The binder, a nanobody, covers a small patch of pyridoxamine 5'-phosphate oxidase, made up of one face of a helix and the loop that follows it. Charged and polar side chains there lie beside an exposed isoleucine. All structures and binding outcomes described here are computational estimates, and none has been measured.

Target sequence: MIEINNLNNSKPYDLFQKYYDKACINKQSNVDAILVSSFNNLDNEVNSRFVNLKYIINNEWIFFSNYQSQKSKDFDTHNQIAANLYWNSIHLQIRIKANIFKTKKDFSDIHFKKRSHKKNILALSSMQSKTIDNYNSVVDNYNKALKLKENNLSRPEYWGGYSFIPYYFEFWSGNEYRLNKREVFENKDGLWNNYILQP

Starting nanobody sequence: QVQLQESGGGLVQAGGSLRLSCAASGYTSGINLMGWYRQAPGKEREFVAAIARSGYTEYADSVKGRFTISRDNAKNTVYLQMNSLKPEDTAVYYCAAGQYLDIDNMDYWGQGTQVTVSS

Predicted complex (target, then binder):
């Protein structure tokens, strides 16, 4: 589930909240799974992956990651991203364009303390996106780290939050006749412009 | 820790209208969903309508277009406006509230109020 606090008062956020509630009531699986697409300006490549969206605070959308991962390398070269939510239970896509940056250190520290010990052990025991000989070595590394009798784990510098701020929303509503509704909100100079696209 | 009190039930002729109210008290800050359910004699309790904190509303197909759910945030009260009532709407109507957006797993229930629609 996404933790939504002090949600922005603009029209796209009001609409988002209503669709989020609809998706939850309609039993949307993995409602918090968001596809993030990033561009590596050095390699001239696009990369995509699902992340778990943890928070929306005002207009900041927040997930957590290893800062040494491939997605983090992409963000370092190019801070503009695309993101997609697909809620098939309500025939909805939410297409997003945003700018991304690291979340404040204090916020990442607080969230790390809230996480389960096992999740934090996994974050400490894995070199995300690095090659490893086999999957049993992944399990062995985790089990070795779990056996350490450490209390009060501190957040490592290489793990933390990313915040992205949407400036474009497209609410794509499908139906069986392909008369899809495509309602767009685009922020220009602090003002949201609203328009409809043809299917 | 949440108490729900229904009111507004009664006897009405077919085609008529009633408005049900449900006042919530206690520790209501965690309530994200409120709704109405009904149970006719010898039948299972069924969903009627729900309203989320955001104002999103959901209706059972059998009442869509005839019933309207609404919320008064200042009073912690939910209303069910029932129009064009039919004899098959006769039931005990229960208010319910939930911490989660899940109409199948409501956390708190009222005592119920009888609605009887005569032909």
């Amino acid at each position: 589930m996404i933790e939504i606090n002090n949600l922005n008062n603009s029209k796209p956020y009001d609409l988002f909240q209503k669709y989020y509630d609809k998706a939850c009531i309609n039993k949307q699986s993995n409602v918090d799974a968001i596809l993030v697409s990033s561009f590596n300006n050095l390699d001239n490549e696009v990369n995509s992956r699902f992340v778990n969206l943890k928070y929306i605070i005002n207009n900041e959308w927040i997930f957590f990651s290893n800062y040494q991962s491939q997605k983090s390398k992409d963000f370092d070269t190019h801070n503009q991203i695309a993101a997609n939510l697909y809620w098939n239970s309500i025939h909805l896509q939410i297409r997003i364009k945003a700018n991304i940056f690291k979340t404040k250190k204090d916020f990442s520290d607080i969230h790390f303390k809230k996480r389960s010990h096992k999740k934090n052990i996994l974050a400490l025991s894995s070199m995300q996106s690095k090659t490893i000989d086999n999957y049993n070595s992944v399990v062995d590394n985790y089990n070795k780290a779990l056996k350490l009798k450490e209390n009060n784990l501190s957040r490592p510098e290489y793990w933390g939050g990313y915040s992205f701020i949407p400036y474009y929303f497209e609410f794509w509503s499908g139906n069986e006749y392909r008369l899809n509704k495509r309602e767009v909100f685009e922020n220009k100079d602090g003002l949201w412009n609203n328009y409809i696209l043809q299917p | 820790q949440v108490q729900l009190q229904e009111s507004g039930g009664g006897l009405v002729q077919a085609g008529g209208s009633l408005r049900l109210s449900c006042a919530a008290s206690g520790y209501t800050s965690g309530i994200n969903l409120m709704g109405w359910y009904r149970q006719a004699p010898g039948k299972e309790r069924e969903f009627v309508a729900a309203i989320a904190r955001s104002g999103y509303t959901e209706y059972a197909d059998s009442v869509k277009g005839r019933f309207t759910i609404s919320r008064d945030n200042a009073k912690n009260t939910v209303y069910l406006q029932m129009n064009s009532l039919k004899p098959e709407d006769t039931a005990v109507y229960y208010c319910a509230a939930g911490q989660y957006l899940d109409i199948d797993n409501m956390d708190y229930w009222g005592q119920g109020t009888q609605v009887t629609v005569s032909s």

Residues are numbered sequentially along each chain, without an antibody numbering scheme. In the binder's CDR2, A52, S54, Y56 and E58 lie along the target helix between Q17 and I25. In CDR3, L101 rests against target D21, C24 and I25, while D102 and D104 form salt bridges with K27 in the target loop. Each variant is built on the best design so far, initially the starting sequence, and compared with it.

Variant 1 changes S to D at position 54, where the serine touches target Q17 and hydrogen-bonds to D21. The calculation strongly disfavors it, and it is not kept. No reliable binding pose emerges, but a plausible cause is that aspartate removes a hydrogen-bond donor and sets one negative charge beside another.

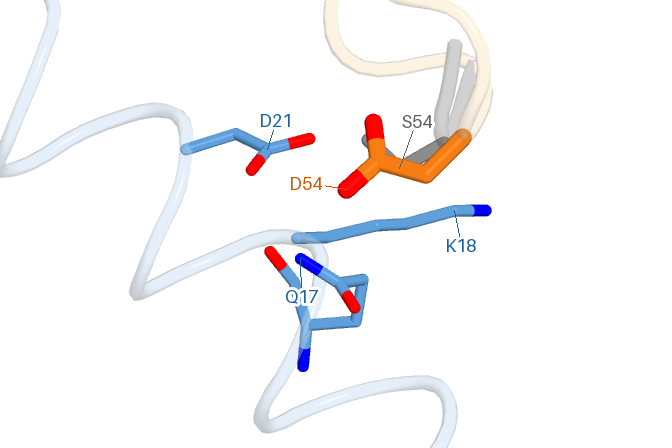
S to D at position 54 is overlaid on the earlier pose near target Q17, K18 and D21, with the old side chain gray, the new one orange and target residues blue. Only one of the repeated predictions is pictured each time, with dashes for its possible hydrogen bonds; the text counts only contacts that most of the models share.

Variant 2 substitutes Y to Q at position 56, whose ring lies against target D21, K22 and I25. The result is a large predicted loss, so tyrosine stays. The binder can no longer be placed with confidence. Glutamine can hydrogen-bond, but it probably lacks the broad, flat surface needed to cover this part of the helix.

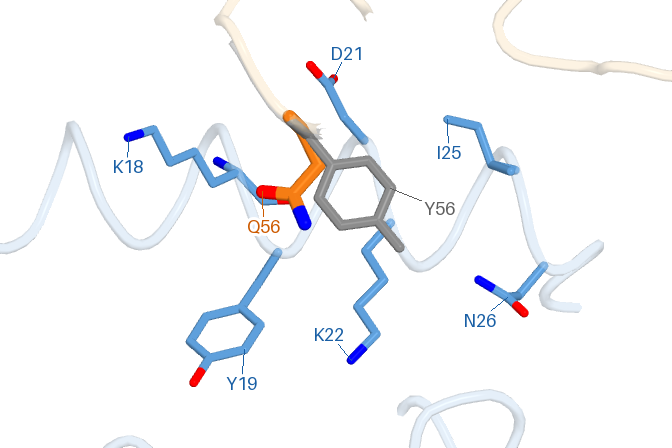
Y to Q at position 56 is overlaid on the earlier pose near target K18, Y19, D21, K22, I25 and N26.

Variant 3 alters the same ring over D21, K22 and I25, with Y to F at position 56. This is predicted to destabilize the complex severely and is discarded. Phenylalanine lacks only the hydroxyl, which suggests that the polar tip matters and an aromatic ring alone is insufficient. The pose is too uncertain to show how.

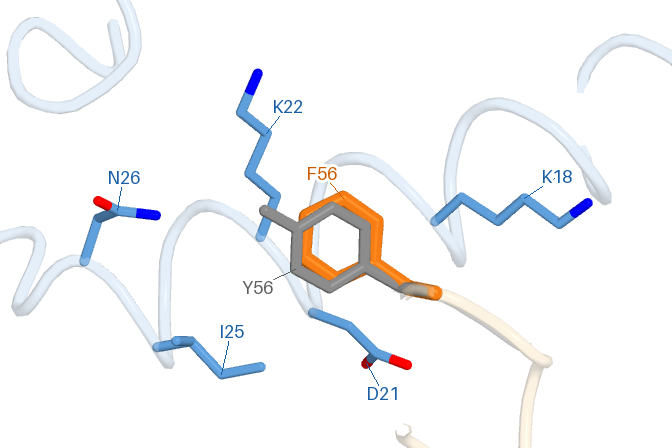
Y to F at position 56 is overlaid on the earlier pose near target K18, D21, K22, I25 and N26.

Variant 4 changes E to M at position 58, where the glutamate leans on target I25. It is strongly disfavored by the calculation, and glutamate is retained. No dependable contacts can be assigned. Although methionine generally suits an isoleucine neighbor, this position may need a polar end as well as a carbon stem.

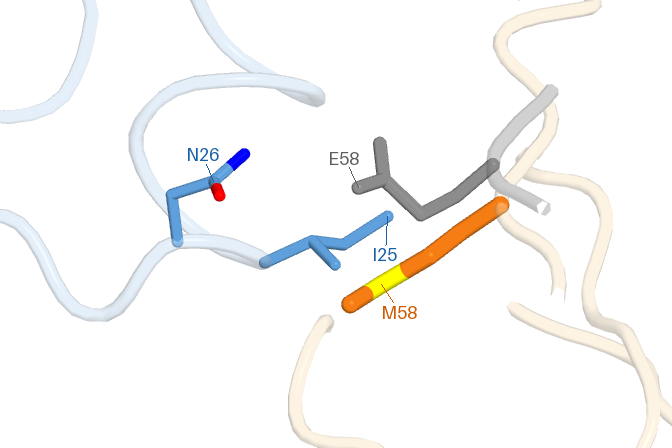
E to M at position 58 is shown with target I25 and N26.

Variant 5 replaces the serine beside target Q17 and D21, with S to Q at position 54. A large predicted loss rules it out and leaves the pose unresolved. Glutamine can donate a hydrogen bond, but it may be too long to do so where the short serine meets D21.

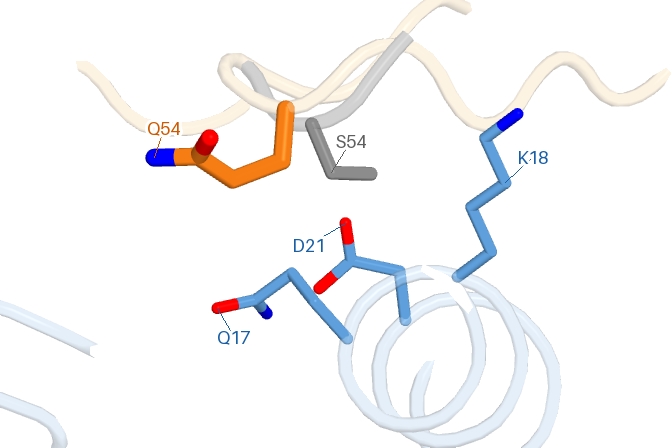
S to Q at position 54 is shown with target Q17, K18 and D21.

Variant 6 introduces Y to D at position 56, in place of the ring covering target D21, K22 and I25. The calculation disfavors it heavily, and it is dropped. No trustworthy pose is available, though aspartate presumably gives up most of the packing surface and may also be repelled by D21.

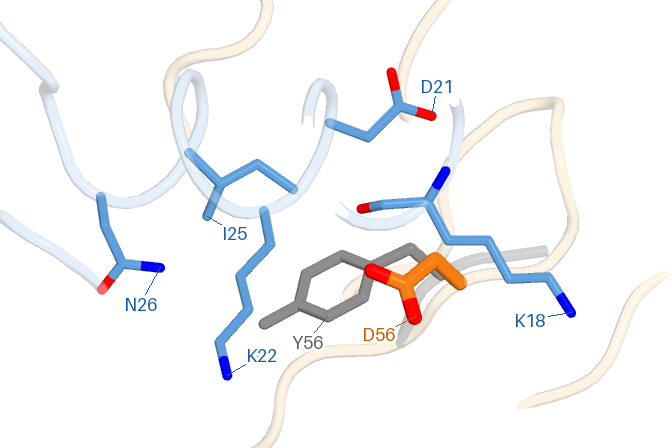
Y to D at position 56 is overlaid on the earlier pose near target K18, D21, K22, I25 and N26.

Variant 7 combines S to K at position 54 with Y to Q at position 56, replacing residues that together contact target Q17, D21, K22 and I25. The pair is predicted to destabilize the complex greatly, and neither substitution is kept. The binding geometry is uncertain. Lysine could in principle pair with D21, but it does not rescue a glutamine that is already costly alone.

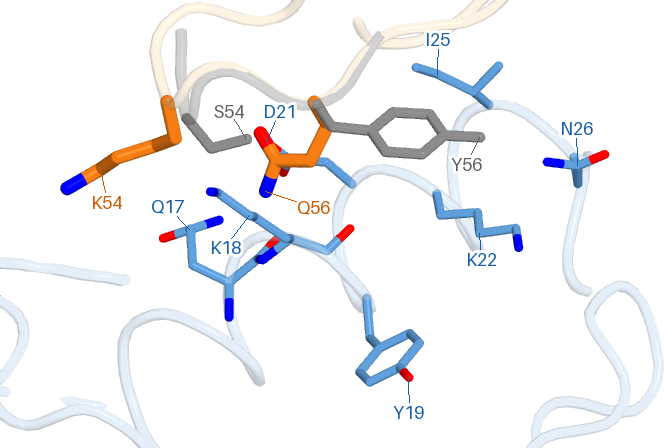
S to K at position 54 and Y to Q at position 56 are overlaid on the earlier pose near target Q17, K18, Y19, D21, K22, I25 and N26.

Variant 8 substitutes E to L at position 58, next to target I25. The predicted loss is large, and glutamate stays. As with methionine, no reliable pose results, which supports the inference that a purely nonpolar side chain is a poor fit here.

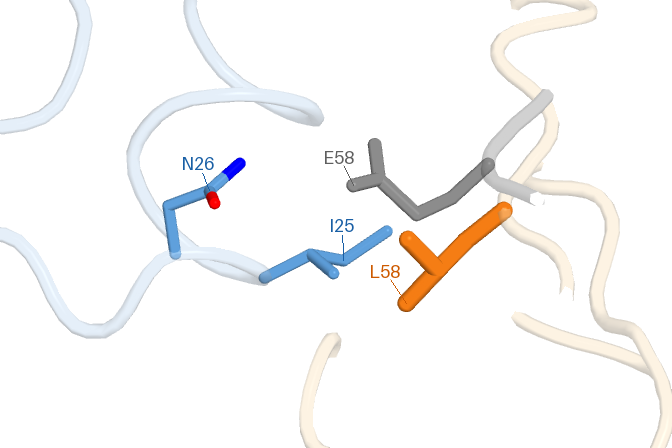
E to L at position 58 is shown with target I25 and N26.

Variant 9 changes D to L at position 104, a CDR3 residue that forms a salt bridge with target K27. It is disfavored by the calculation, though less severely than the preceding variants, and is set aside. Its contacts are unresolved, but leucine cannot pair with a lysine's charge, so losing the bridge is the likely cost.

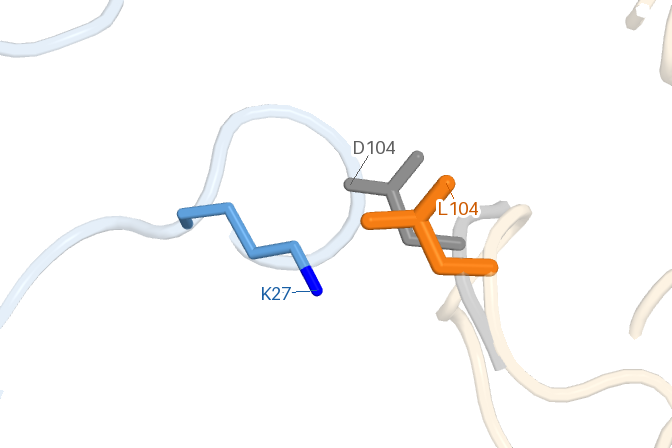
D to L at position 104 is shown with target K27.

Variant 10 pairs S to F at position 29 in CDR1 with G to S at position 98 in CDR3. Neither original residue has a consistent target contact. Predicted binding is essentially unchanged, and the starting sequence remains the best design so far. The new residues also form no lasting contacts, which may be why the pair matters so little.

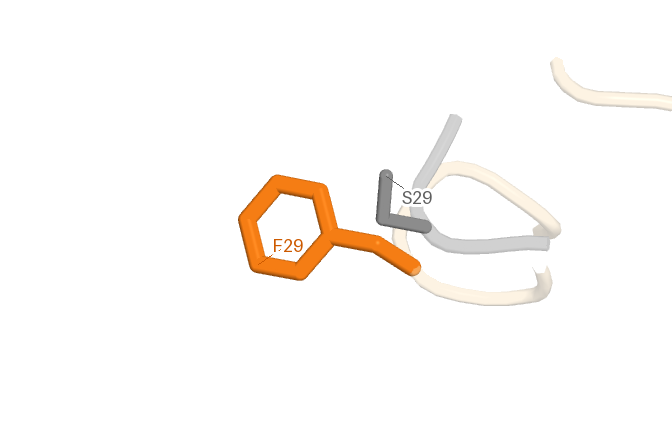
S to F at position 29 is shown, with no target residue close enough to draw.

Variant 11 changes Y to R at position 100, a CDR3 residue that does not steadily touch the target. The calculation favors it, and it becomes the best design so far. Arginine finds no regular partner on the target either, so direct contacts do not explain the gain.

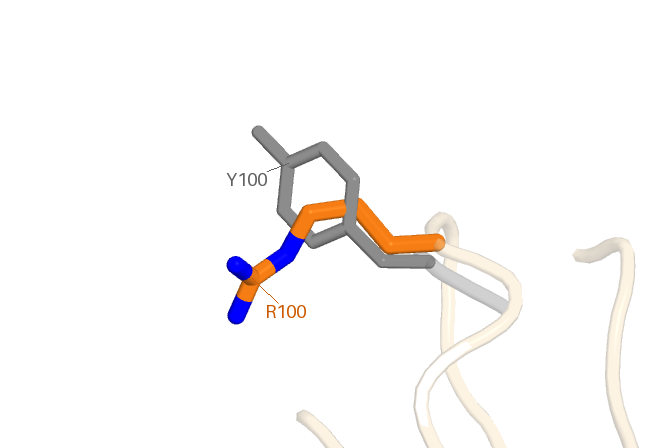
Y to R at position 100 is shown, with no target residue within drawing range.

Variant 12, built on the R100 design, combines Y to D at position 56 with E to T at position 58. Both original residues touch target I25, and the tyrosine also covers D21 and K22. A large predicted loss follows, and both substitutions are dropped. The pose is unreliable. Aspartate at 56 could account for the loss by itself, leaving the effect of threonine unknown.

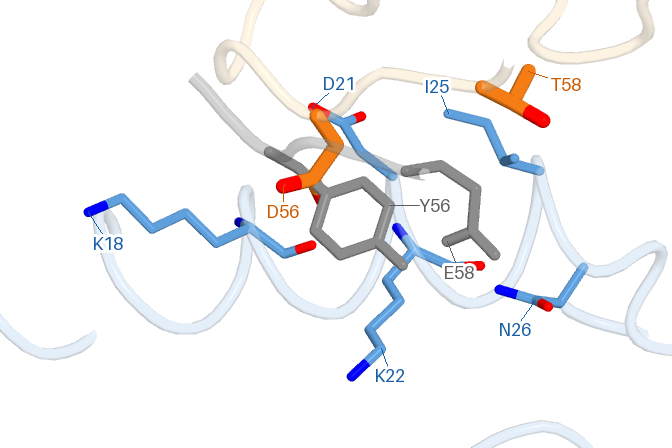
Y to D at position 56 and E to T at position 58 are shown with target K18, D21, K22, I25 and N26.

Variant 13 reverses the charge of the side chain resting on target I25, with E to K at position 58. The calculation is about neutral, so the substitution is not carried forward. Lysine keeps the I25 contact and hydrogen-bonds to target N26. Binder Y56 also gains a hydrogen bond to N26, and binder L33 reaches I25. A long stem with a charged tip may explain why lysine is tolerated where methionine and leucine are not, yet the added contacts bring no clear benefit.

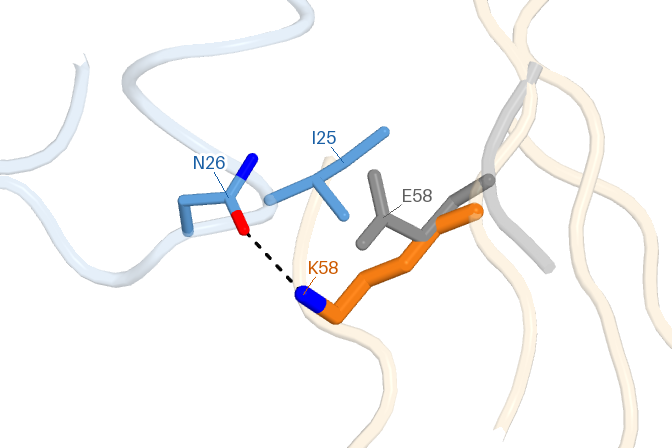
E to K at position 58 is shown with target I25 and N26.

Variant 14 joins E to V at position 58, beside target I25, with L to W at position 101, where the leucine sits against D21, C24 and I25. Together they are predicted to destabilize the complex strongly and are discarded. No credible pose remains. Tryptophan may be too bulky, and valine lacks a polar tip, but neither is examined alone.

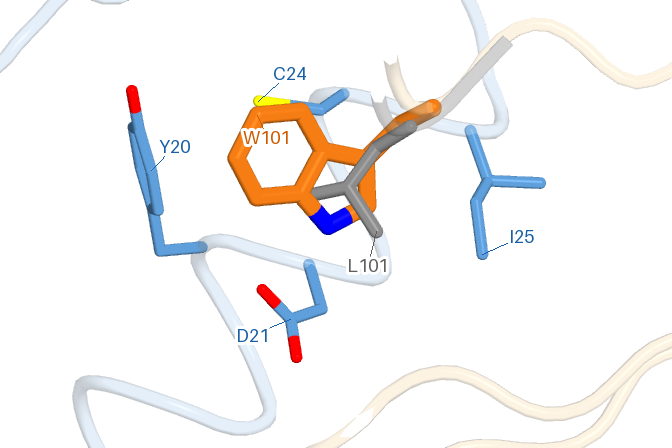
L to W at position 101 is shown with target Y20, D21, C24 and I25.

Variant 15 changes T to A at position 57, a CDR2 residue with no persistent target contact. It gives a predicted gain and joins R100 in the best design so far. Alanine does not engage the target either. An indirect effect on the flanking binder residues Y56 and E58 is possible, but the contacts do not establish one.

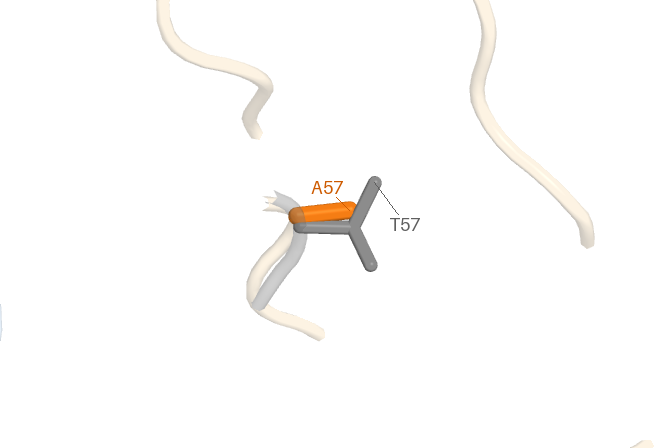
T to A at position 57 is shown, with no target residue near enough to include.

Variant 16 applies E to K at position 58 to the design carrying A57 and R100, in which the glutamate still touches target I25. Predicted stability stays about level, and the substitution is not adopted. Lysine again lies against I25, and both it and binder Y56 hydrogen-bond to target N26. These bonds may only repay the cost of separating polar groups from water.

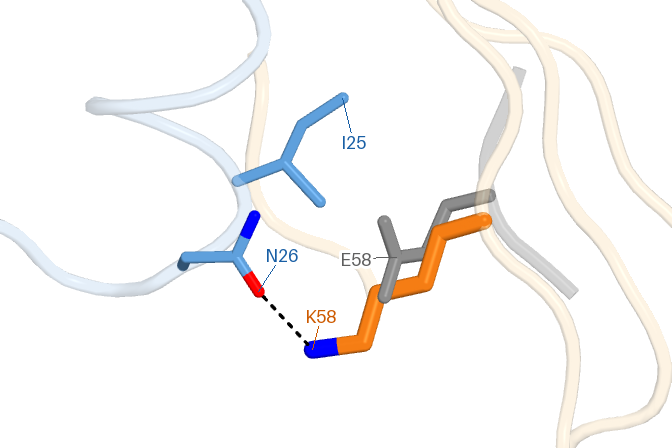
E to K at position 58 is shown beside target I25 and N26.

Variant 17 combines N to K at position 32, a CDR1 residue without a stable target contact, and E to K at position 58, against target I25. The pair is predicted to stabilize the complex, and both substitutions are kept. Binder K58 retains the I25 contact and, along with Y56, hydrogen-bonds to target N26, whereas K32 has no consistent partner. Comparison with variant 16 suggests that K32 makes the difference, alone or in concert with K58, for reasons the contacts do not reveal.

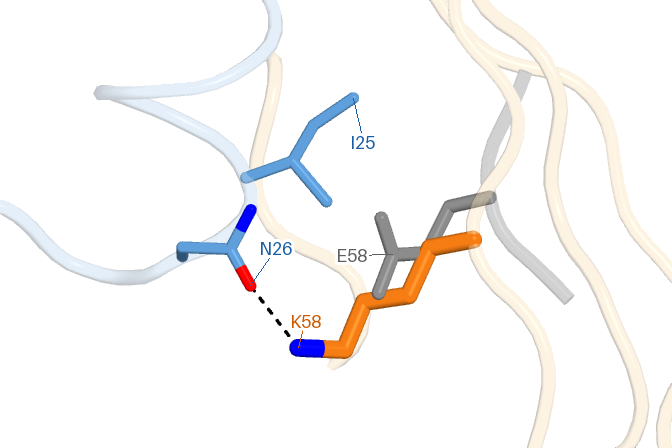
E to K at position 58 is shown next to target I25 and N26.

Variant 17 is the best design overall. It carries K32, A57, K58 and R100, and the calculation strongly favors it over the start.

Its sequence is: QVQLQESGGGLVQAGGSLRLSCAASGYTSGIKLMGWYRQAPGKEREFVAAIARSGYAKYADSVKGRFTISRDNAKNTVYLQMNSLKPEDTAVYYCAAGQRLDIDNMDYWGQGTQVTVSS

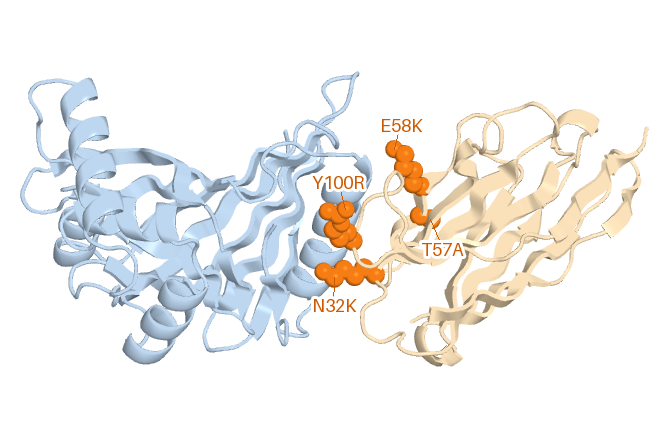
The whole final complex is shown with the target pale blue, the binder pale orange and the side chains that differ from the start as orange spheres.

In this confidently modelled complex, the interface centers on target D21 and I25. The predictions favor a small hydrogen-bond donor at binder position 54, where serine bonds to D21 and touches Q17 and K18. They favor tyrosine at 56, covering D21, K22 and I25 and bonding to N26, and a long side chain with a charged tip at 58, either lysine or glutamate. Binder L33, A52 and L101 supply further packing, although none is varied alone. Aspartate is preferred to leucine at 104, and its salt bridge to target K27 persists in the final model, whereas that of D102 does not.

The predictions argue against acidic or longer side chains at 54, replacing the tyrosine at 56 even with phenylalanine, and nonpolar residues at 58 or 104. They favor preserving this core and adjusting its surroundings, since each predicted gain involves a binder position (32, 57 or 100) that does not steadily touch the target.